The binder in this tutorial covers a surface of helices and loops on a fragment of the cytoplasmic dynein heavy chain from Saccharomyces cerevisiae. The patch mixes aromatic and aliphatic side chains with polar groups and exposed backbone. The binder is a nanobody, numbered sequentially along its chain rather than by an antibody scheme. Every structure and verdict here comes from computation, not from measured affinities.

Target sequence: GSHMKSIQDCEPTILEAQRGVKNIKKQQLTEIRSMVNPPSGVKIVMEAVCAILGYQFSNWRDIQQFIRKDDFIHNIVHYDTTLHMKPQIRKYMEEEFLSDPNFTYETINRASKACGPLYQWVNAQINFSKCLENVDPLRQE

Starting nanobody: DVQLVESGGGLVQPGGSLRLSCAASESISNWALMAWYRQGPGEQRELVAVIFKDGSTDYADSVKGRFTISRDNAKNMVYLLMSNLRPEDTAVYYCNRGAPPPWGQGTQVTVSS

Co-folded model of the target and the binder:
């Protein structure tokens, strides 16, 4: 049998999600940043991304201003799940977003191709946080 | 850039109380949450209290009933009222909005007889 490190077992999905976000085309981001009345799938995934990044805005215009910042993608890619996504915050994300039946890859990716990778990143953050709860520092390989 | 400055720590005897303060350099009205974390020597940083935009709160089991988090959006302040302090509460305490800004220096709380 293989000797596995518990944290390293959790990392592949989050690394794949980070790469997906890095590969979003500039033109796709510009399209989203220019939407006046976004489809509901675009709005909900951006609300989820903003929440992980620490914001809950009252309207789409404020979300637009946030996602137009030059460091938006950088902050997603460099988000530290182990430091920030503690169980109480993960529970909030699950209750606010993952409980919505329209919060799925299929719905969100259909609304905008750039939002597919963002959905995958949100989902990966929550799954990584859950995986980390099962890491036992005394179970080293 | 957002800055968070923690204050109010100190040396206190077991059973004592302290109120920690966190001053934000920008409006916190759109922040989804604010949280207090702590880190003891050689330990990982753990969340001890969180307050969400809607005012709801959650706490680590180790501090429930003893700590109270609150926020004042008009003053851009977040507070942690700590009561009935125990030696195991000794740590550097940090506030953070659960997202990537720089962490501040924190404020040291030492509970010792």
């Amino acid at each position: 049998g293989s000797h596995m490190k518990s944290i390293q077992d959790c990392e592949p999905t989050i690394l794949e999600a980070q790469r997906g976000v890095k590969n979003i085309k500039k033109q796709q981001l510009t399209e989203i940043r220019s939407m006046v009345n976004p489809p509901s799938g675009v709005k909900i995934v951006m609300e989820a991304v903003c929440a992980i990044l620490g914001y809950q805005f009252s309207n789409w215009r404020d979300i637009q201003q946030f996602i137009r910042k030059d460091d938006f993608i950088h902050n997603i890619v460099h988000y530290d799940t182990t430091l920030h996504m503690k169980p109480q915050i993960r529970k909030y994300m699950e209750e606010e977003f993952l409980s919505d039946p329209n919060f799925t890859y299929e719905t969100i990716n259909r609304a905008s191709k750039a939002c597919g990778p963002l959905y995958q990143w949100v989902n990966a953050q929550i799954n990584f946080s859950k995986c980390l709860e099962n890491v036992d520092p005394l179970r080293q390989e | 850039d957002v800055q968070l400055v923690e204050s109010g720590g100190g040396l206190v005897q077991p059973g004592g109380s302290l109120r920690l303060s966190c001053a934000a350099s920008e409006s916190i009205s759109n922040w989804a949450l604010m949280a207090w974390y702590r880190q003891g020597p050689g330990e990982q940083r753990e969340l001890v209290a969180v307050i969400f935009k809607d005012g709801s709160t959650d706490y680590a089991d180790s501090v429930k009933g003893r700590f109270t988090i609150s926020r004042d959006n008009a003053k851009n302040m977040v507070y942690l009222l700590m009561s009935n302090l125990r030696p195991e509460d000794t740590a550097v305490y940090y506030c953070n909005r659960g997202a990537p800004p720089p962490w501040g220096q924190g404020t040291q709380v030492t509970v010792s007889s």

In the starting model, the nanobody's CDR1 runs along the target loop from Gly54 to Phe57. CDR2 reaches the target's Gln56, Gln88 and Tyr92, and CDR3 meets Leu53, Gly54, Tyr55 and His84. Framework residues cover the target's Leu83, His84, Lys86, Gln88 and Ile89. Each step makes one swap in the baseline, the best design up to that point.

## Step 1: p.Glu26Thr

The binder's Glu26, in CDR1, forms a hydrogen bond with the target's Tyr55. With p.Glu26Thr introduced, predicted affinity for the target falls sharply. The variant has no reliable binding pose, so its contacts cannot be read. Threonine can form hydrogen bonds, but it is shorter and uncharged, and may not reach the tyrosine.

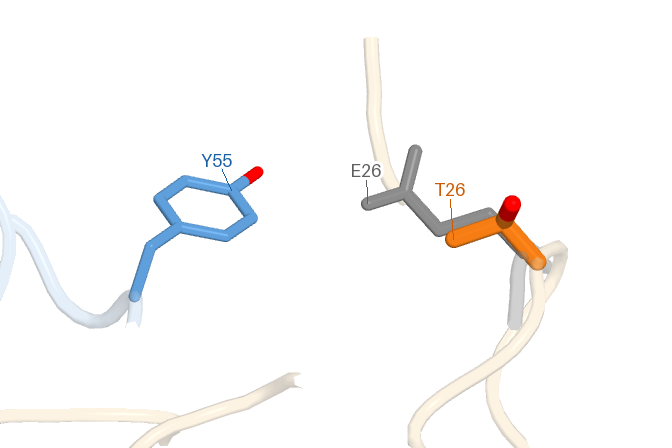
The p.Glu26Thr swap is laid onto the earlier pose near Tyr55, with the old side chain gray, the new one orange and target residues blue. Only one of the repeated predictions is pictured each time, with dashes for its possible hydrogen bonds; the text counts only contacts that most of the models share.

## Step 2: p.Glu26Val

This swap replaces the same partner of the target's Tyr55 with a nonpolar residue. Set against the baseline, the p.Glu26Val variant is far inferior in predicted binding. Again the placement is uncertain. Valine and threonine are both short and branched near the backbone, which suggests that glutamate's reach, charge or flexibility matters here.

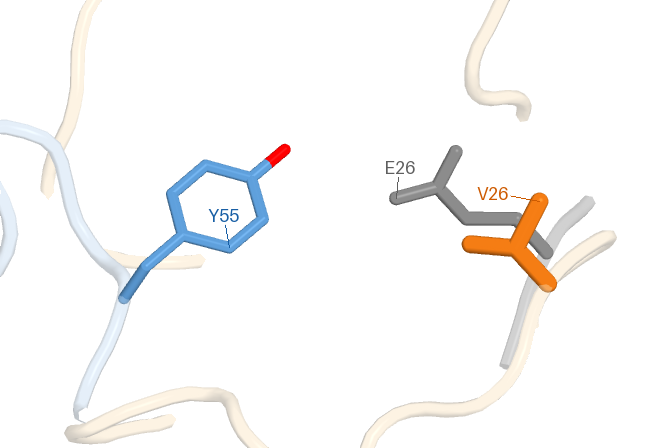
The p.Glu26Val swap is shown with the target's Tyr55.

## Step 3: p.Trp31His

Trp31, also in the binder's CDR1, rests against the target's Tyr55. Variant p.Trp31His has a much lower predicted affinity than the baseline. No trustworthy complex emerges. Histidine is still aromatic, but its smaller, more polar ring probably cannot replace the broad face that tryptophan offers the tyrosine.

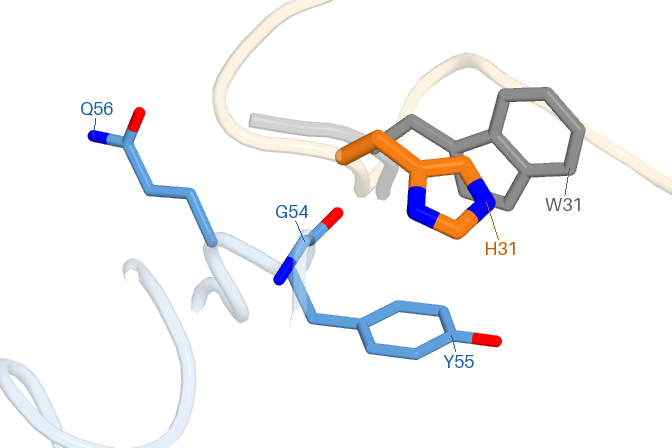
The p.Trp31His swap is laid onto the earlier pose beside the target's Gly54, Tyr55 and Gln56.

## Step 4: p.Ala32Pro

The binder's Ala32 makes a backbone-to-backbone hydrogen bond with the target's Gly54 and touches Tyr55. For p.Ala32Pro, computed binding is far lower. The model cannot settle on a pose. Where two backbones meet this closely there is probably little tolerance for a new shape, and proline both adds a ring and removes the backbone NH.

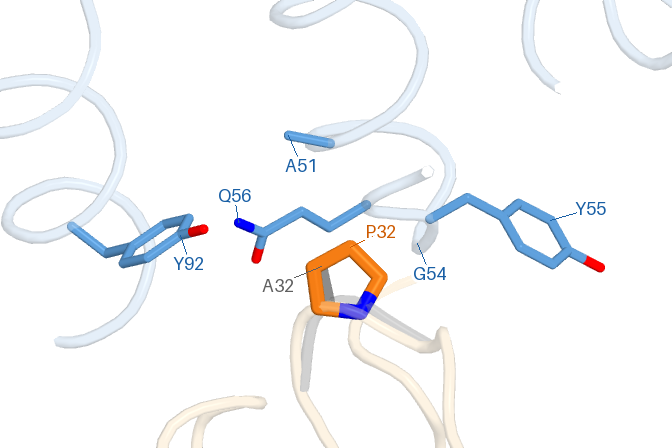
The p.Ala32Pro swap is laid onto the earlier pose among the target's Ala51, Gly54, Tyr55, Gln56 and Tyr92.

## Step 5: p.Ala99Ser

In CDR3, the binder's Ala99 lies against the target's Leu53, while its backbone bonds to His84. The p.Ala99Ser variant is predicted to bind far worse. Its position on the target is unresolved. A hydroxyl beside leucine may give up water without finding a new partner, a plausible cost of so small an addition.

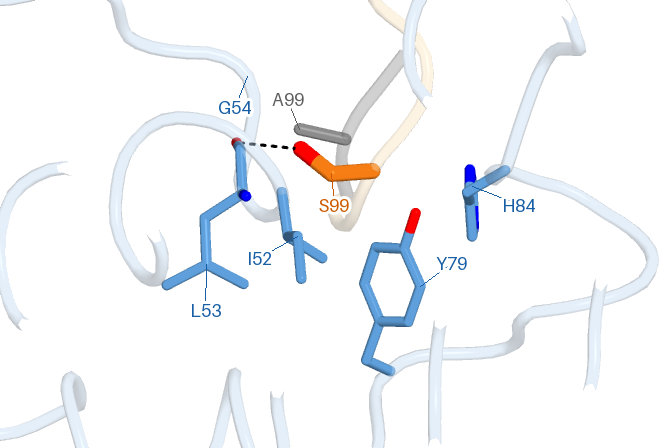
The p.Ala99Ser swap is shown with the target's Ile52, Leu53, Gly54, Tyr79 and His84.

## Step 6: p.Asn30Leu

The binder's Asn30, in CDR1, pairs its backbone with that of the target's Gln56 and leans on Phe57. With p.Asn30Leu introduced, modelled affinity falls. Leucine keeps both interactions, but the binder's Arg97 loses its hydrogen bond to the backbone of the target's Gly54. A hydrophobic residue looks a natural match for phenylalanine, yet it may shift the loops enough to cost a bond elsewhere.

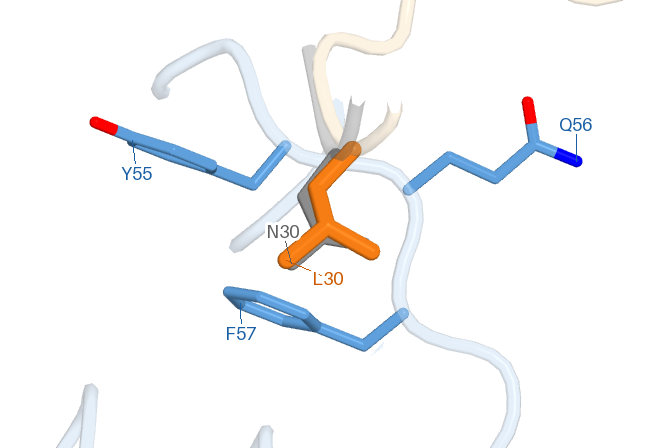
The p.Asn30Leu swap is shown with the target's Tyr55, Gln56 and Phe57.

## Step 7: p.Pro100Met

Pro100, in the binder's CDR3, only grazes the target's Leu53, Asn75, Tyr79 and His84. Compared with the baseline, p.Pro100Met proves far inferior in computed binding. The variant yields no dependable pose. Proline restricts the backbone, so its value may lie in shaping CDR3, which a flexible methionine would not do.

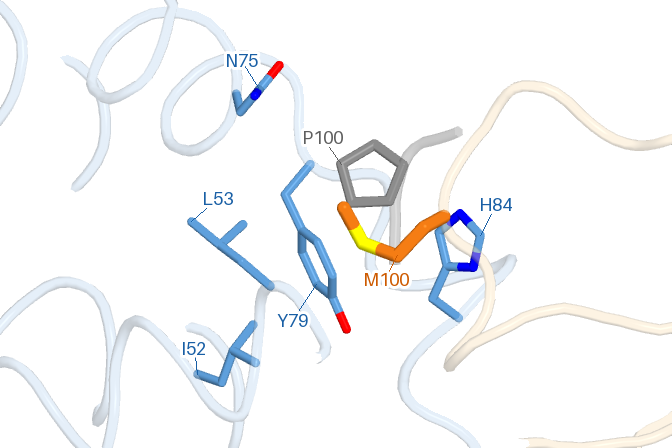
The p.Pro100Met swap is laid onto the earlier pose near the target's Ile52, Leu53, Asn75, Tyr79 and His84.

## Step 8: p.Gly98Leu

The binder's Gly98, in CDR3, makes only faint contact with the target's Ile52, Tyr79, His84 and Ile89. Variant p.Gly98Leu comes out far below the baseline in predicted affinity. No convincing arrangement is found. Light contact need not mean free space: a side chain here may crowd the interface or disfavor a backbone shape that glycine allows.

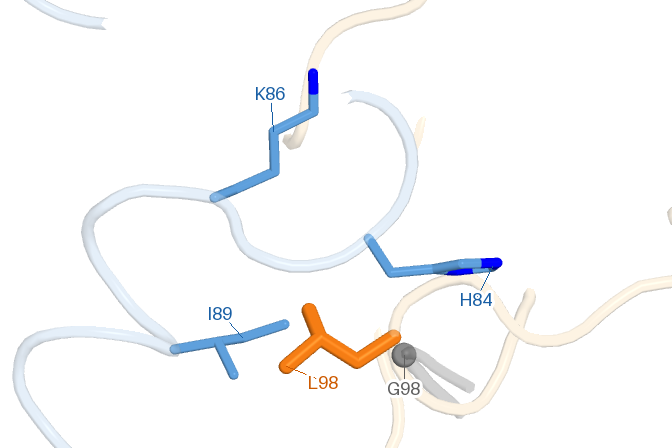
The p.Gly98Leu swap is laid onto the earlier pose near the target's His84, Lys86 and Ile89.

## Step 9: p.Ala32Glu

This step returns to the binder's Ala32, which touches the target's Tyr55 and pairs with the Gly54 backbone. For p.Ala32Glu, expected binding is much lower. The docking is again unreliable. Glutamate keeps the backbone NH that proline lacks, so that group alone is not enough. Its bulk and charge probably fit poorly in such close quarters.

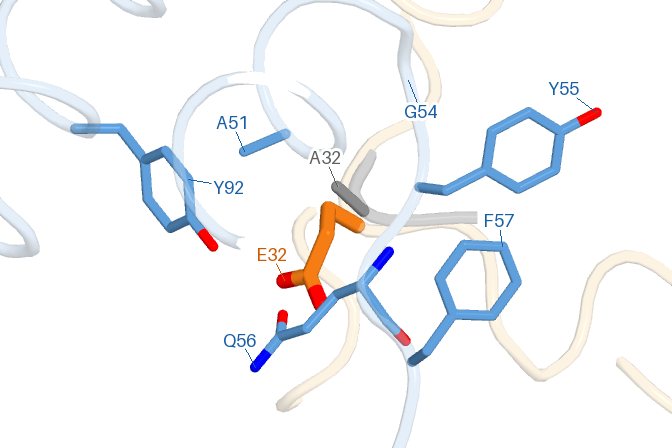
The p.Ala32Glu swap is laid onto the earlier pose among the target's Ala51, Gly54, Tyr55, Gln56, Phe57 and Tyr92.

## Step 10: p.Asp54Ser

The binder's Asp54, in CDR2, has no lasting contact with the target. The p.Asp54Ser variant is predicted to bind better, and it becomes the baseline. Serine makes no stable contact either, so the contacts do not explain the gain. Removing a negative charge might alter the electrostatics or the shape of CDR2, but that is conjecture.

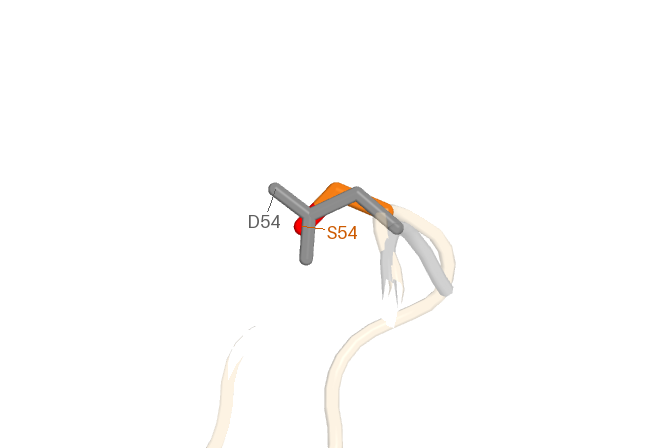
The p.Asp54Ser swap is shown with no target residue close enough to be drawn.

## Step 11: p.Pro100Gly

In the baseline, which now carries Ser54, the binder's Pro100 sits against the target's Tyr79. With p.Pro100Gly introduced, computed affinity drops steeply.

Glycine gives up the Tyr79 contact and makes a backbone hydrogen bond to the target's His84. Elsewhere, the binder's Ala32 shifts from Tyr55 to Gly54, and its Phe52 gains contact with Gln88. At the target's Lys86, the binder's Tyr37 trades packing for a hydrogen bond, while Arg45 loses its backbone bond. The new bonds evidently do not compensate. Taken with the methionine result, this suggests that proline's rigid ring holds CDR3 in a useful shape.

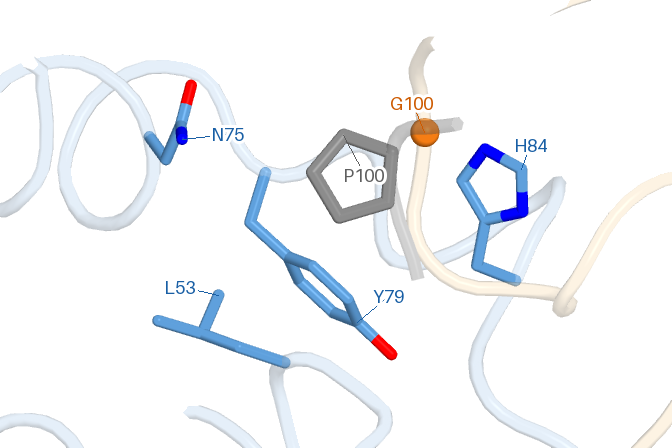
The p.Pro100Gly swap is shown with the target's Leu53, Asn75, Tyr79 and His84.

## Step 12: p.Gly98Ala

This swap adds a methyl group to the binder's Gly98, which brushes the target's Ile52, Tyr79 and His84. Measured against the baseline's prediction, p.Gly98Ala is inferior in binding. Alanine reaches the target's Ile89, but the binder's Ala99 loses Leu53, Trp103 loses His84, and Arg45 loses its backbone bond to Lys86. Even a methyl seems to displace its neighbors, consistent with the larger predicted penalty for leucine.

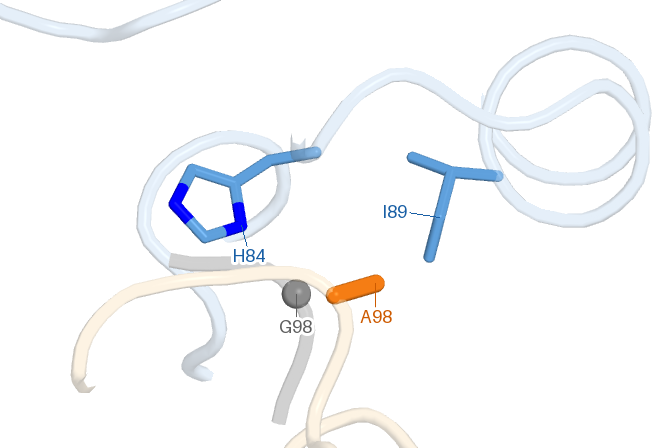
The p.Gly98Ala swap is shown with the target's His84 and Ile89.

## Step 13: p.Asn96Gly

Asn96, at the base of the binder's CDR3, is in marginal contact with the target's His84. Variant p.Asn96Gly has a far lower modelled affinity than the baseline. It produces no credible pose, and so slight a contact hardly explains the loss. Asparagine may instead support the loop, which glycine would loosen.

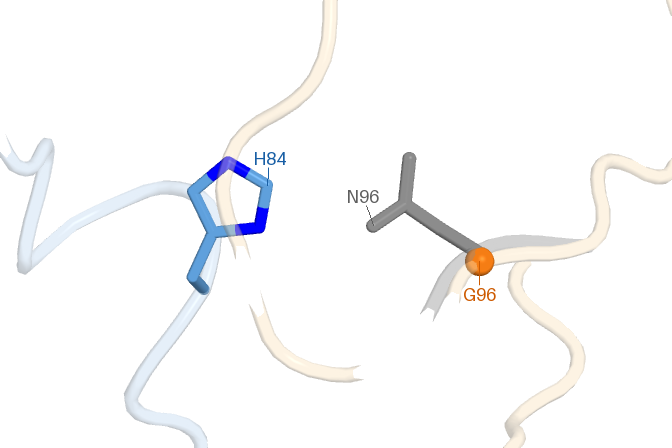
The p.Asn96Gly swap is laid onto the earlier pose near the target's His84.

## Step 14: p.Ala32Ser

In the current baseline, the binder's Ala32 touches the target's Tyr55 and Gln56 and keeps its backbone bond to Gly54. For p.Ala32Ser, predicted binding is far lower.

Serine retains that bond, adds hydrogen bonds to the backbones of the target's Ala51 and Tyr55, and lies against Gly54 and Gln56, but no longer against Tyr55. Extra hydrogen bonds may fail to repay the cost of burying a hydroxyl. Together, proline, glutamate and serine point to a snug site suited to a small, nonpolar residue.

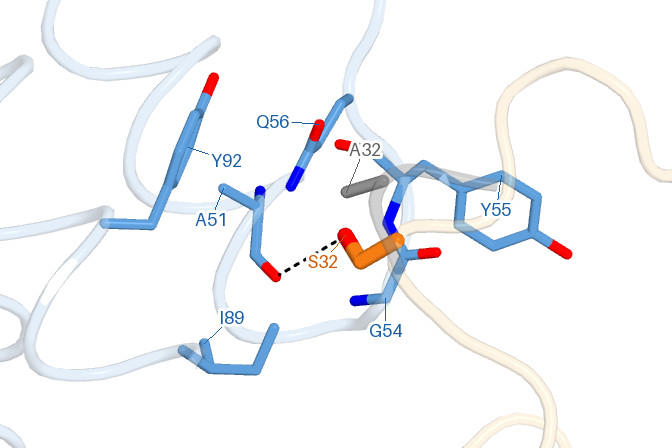
The p.Ala32Ser swap is shown with the target's Ala51, Gly54, Tyr55, Gln56, Ile89 and Tyr92.

## Step 15: p.Leu33Phe

Leu33, in the binder's CDR1, rests on the target's helical Ile89. The p.Leu33Phe variant is expected to bind better, and it becomes the baseline. Phenylalanine keeps the Ile89 contact, while the binder's Phe52 now also reaches Ile89 and its Ala32 settles against the target's Gly54. The larger ring probably fills out an existing hydrophobic cluster and draws its neighbors into closer contact.

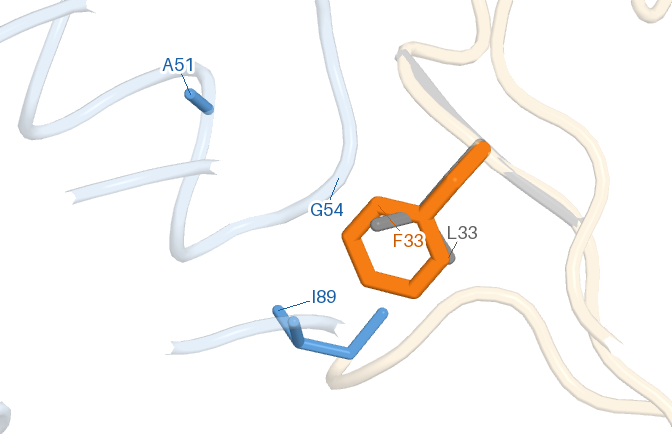
The p.Leu33Phe swap is shown with the target's Ala51, Gly54 and Ile89.

## What the target asks of a binder

The best design is p.Leu33Phe+p.Asp54Ser. It has a confidently modelled interface and is predicted to bind far better than the starting nanobody.

Final nanobody: DVQLVESGGGLVQPGGSLRLSCAASESISNWAFMAWYRQGPGEQRELVAVIFKSGSTDYADSVKGRFTISRDNAKNMVYLLMSNLRPEDTAVYYCNRGAPPPWGQGTQVTVSS

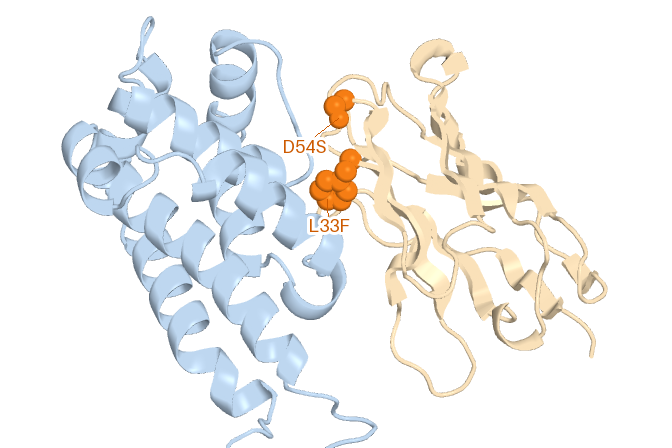
The final complex is shown with the target pale blue, the binder pale orange and the side chains of p.Leu33Phe+p.Asp54Ser as orange spheres.

Along the target's Gly54 to Phe57 loop, the predictions favor close backbone pairing through the binder's Asn30 and Ala32, with a small, nonpolar side chain at 32. They favor the large ring of Trp31 against the target's Tyr55. The binder's Arg97 and Lys53 add hydrogen bonds to the target's backbone, though neither was varied.

At the target's Ile89, the predictions favor aromatic bulk from the binder's Phe33, alongside Phe52, which also covers Tyr92. The binder's Tyr37, Arg45, Leu47, Asp58 and Trp103, likewise untested, complete the contact from the target's Leu83 to Ile89.

Some preferences lie outside the final model's main contacts. The predictions favor serine over aspartate at binder position 54, and keeping Glu26, Asn96, Gly98, Ala99 and Pro100. They disfavor short, branched residues at 26, leucine at 30, hydroxyls at 32 or 99, added bulk at 32 or 98, and extra flexibility at 96 or 100.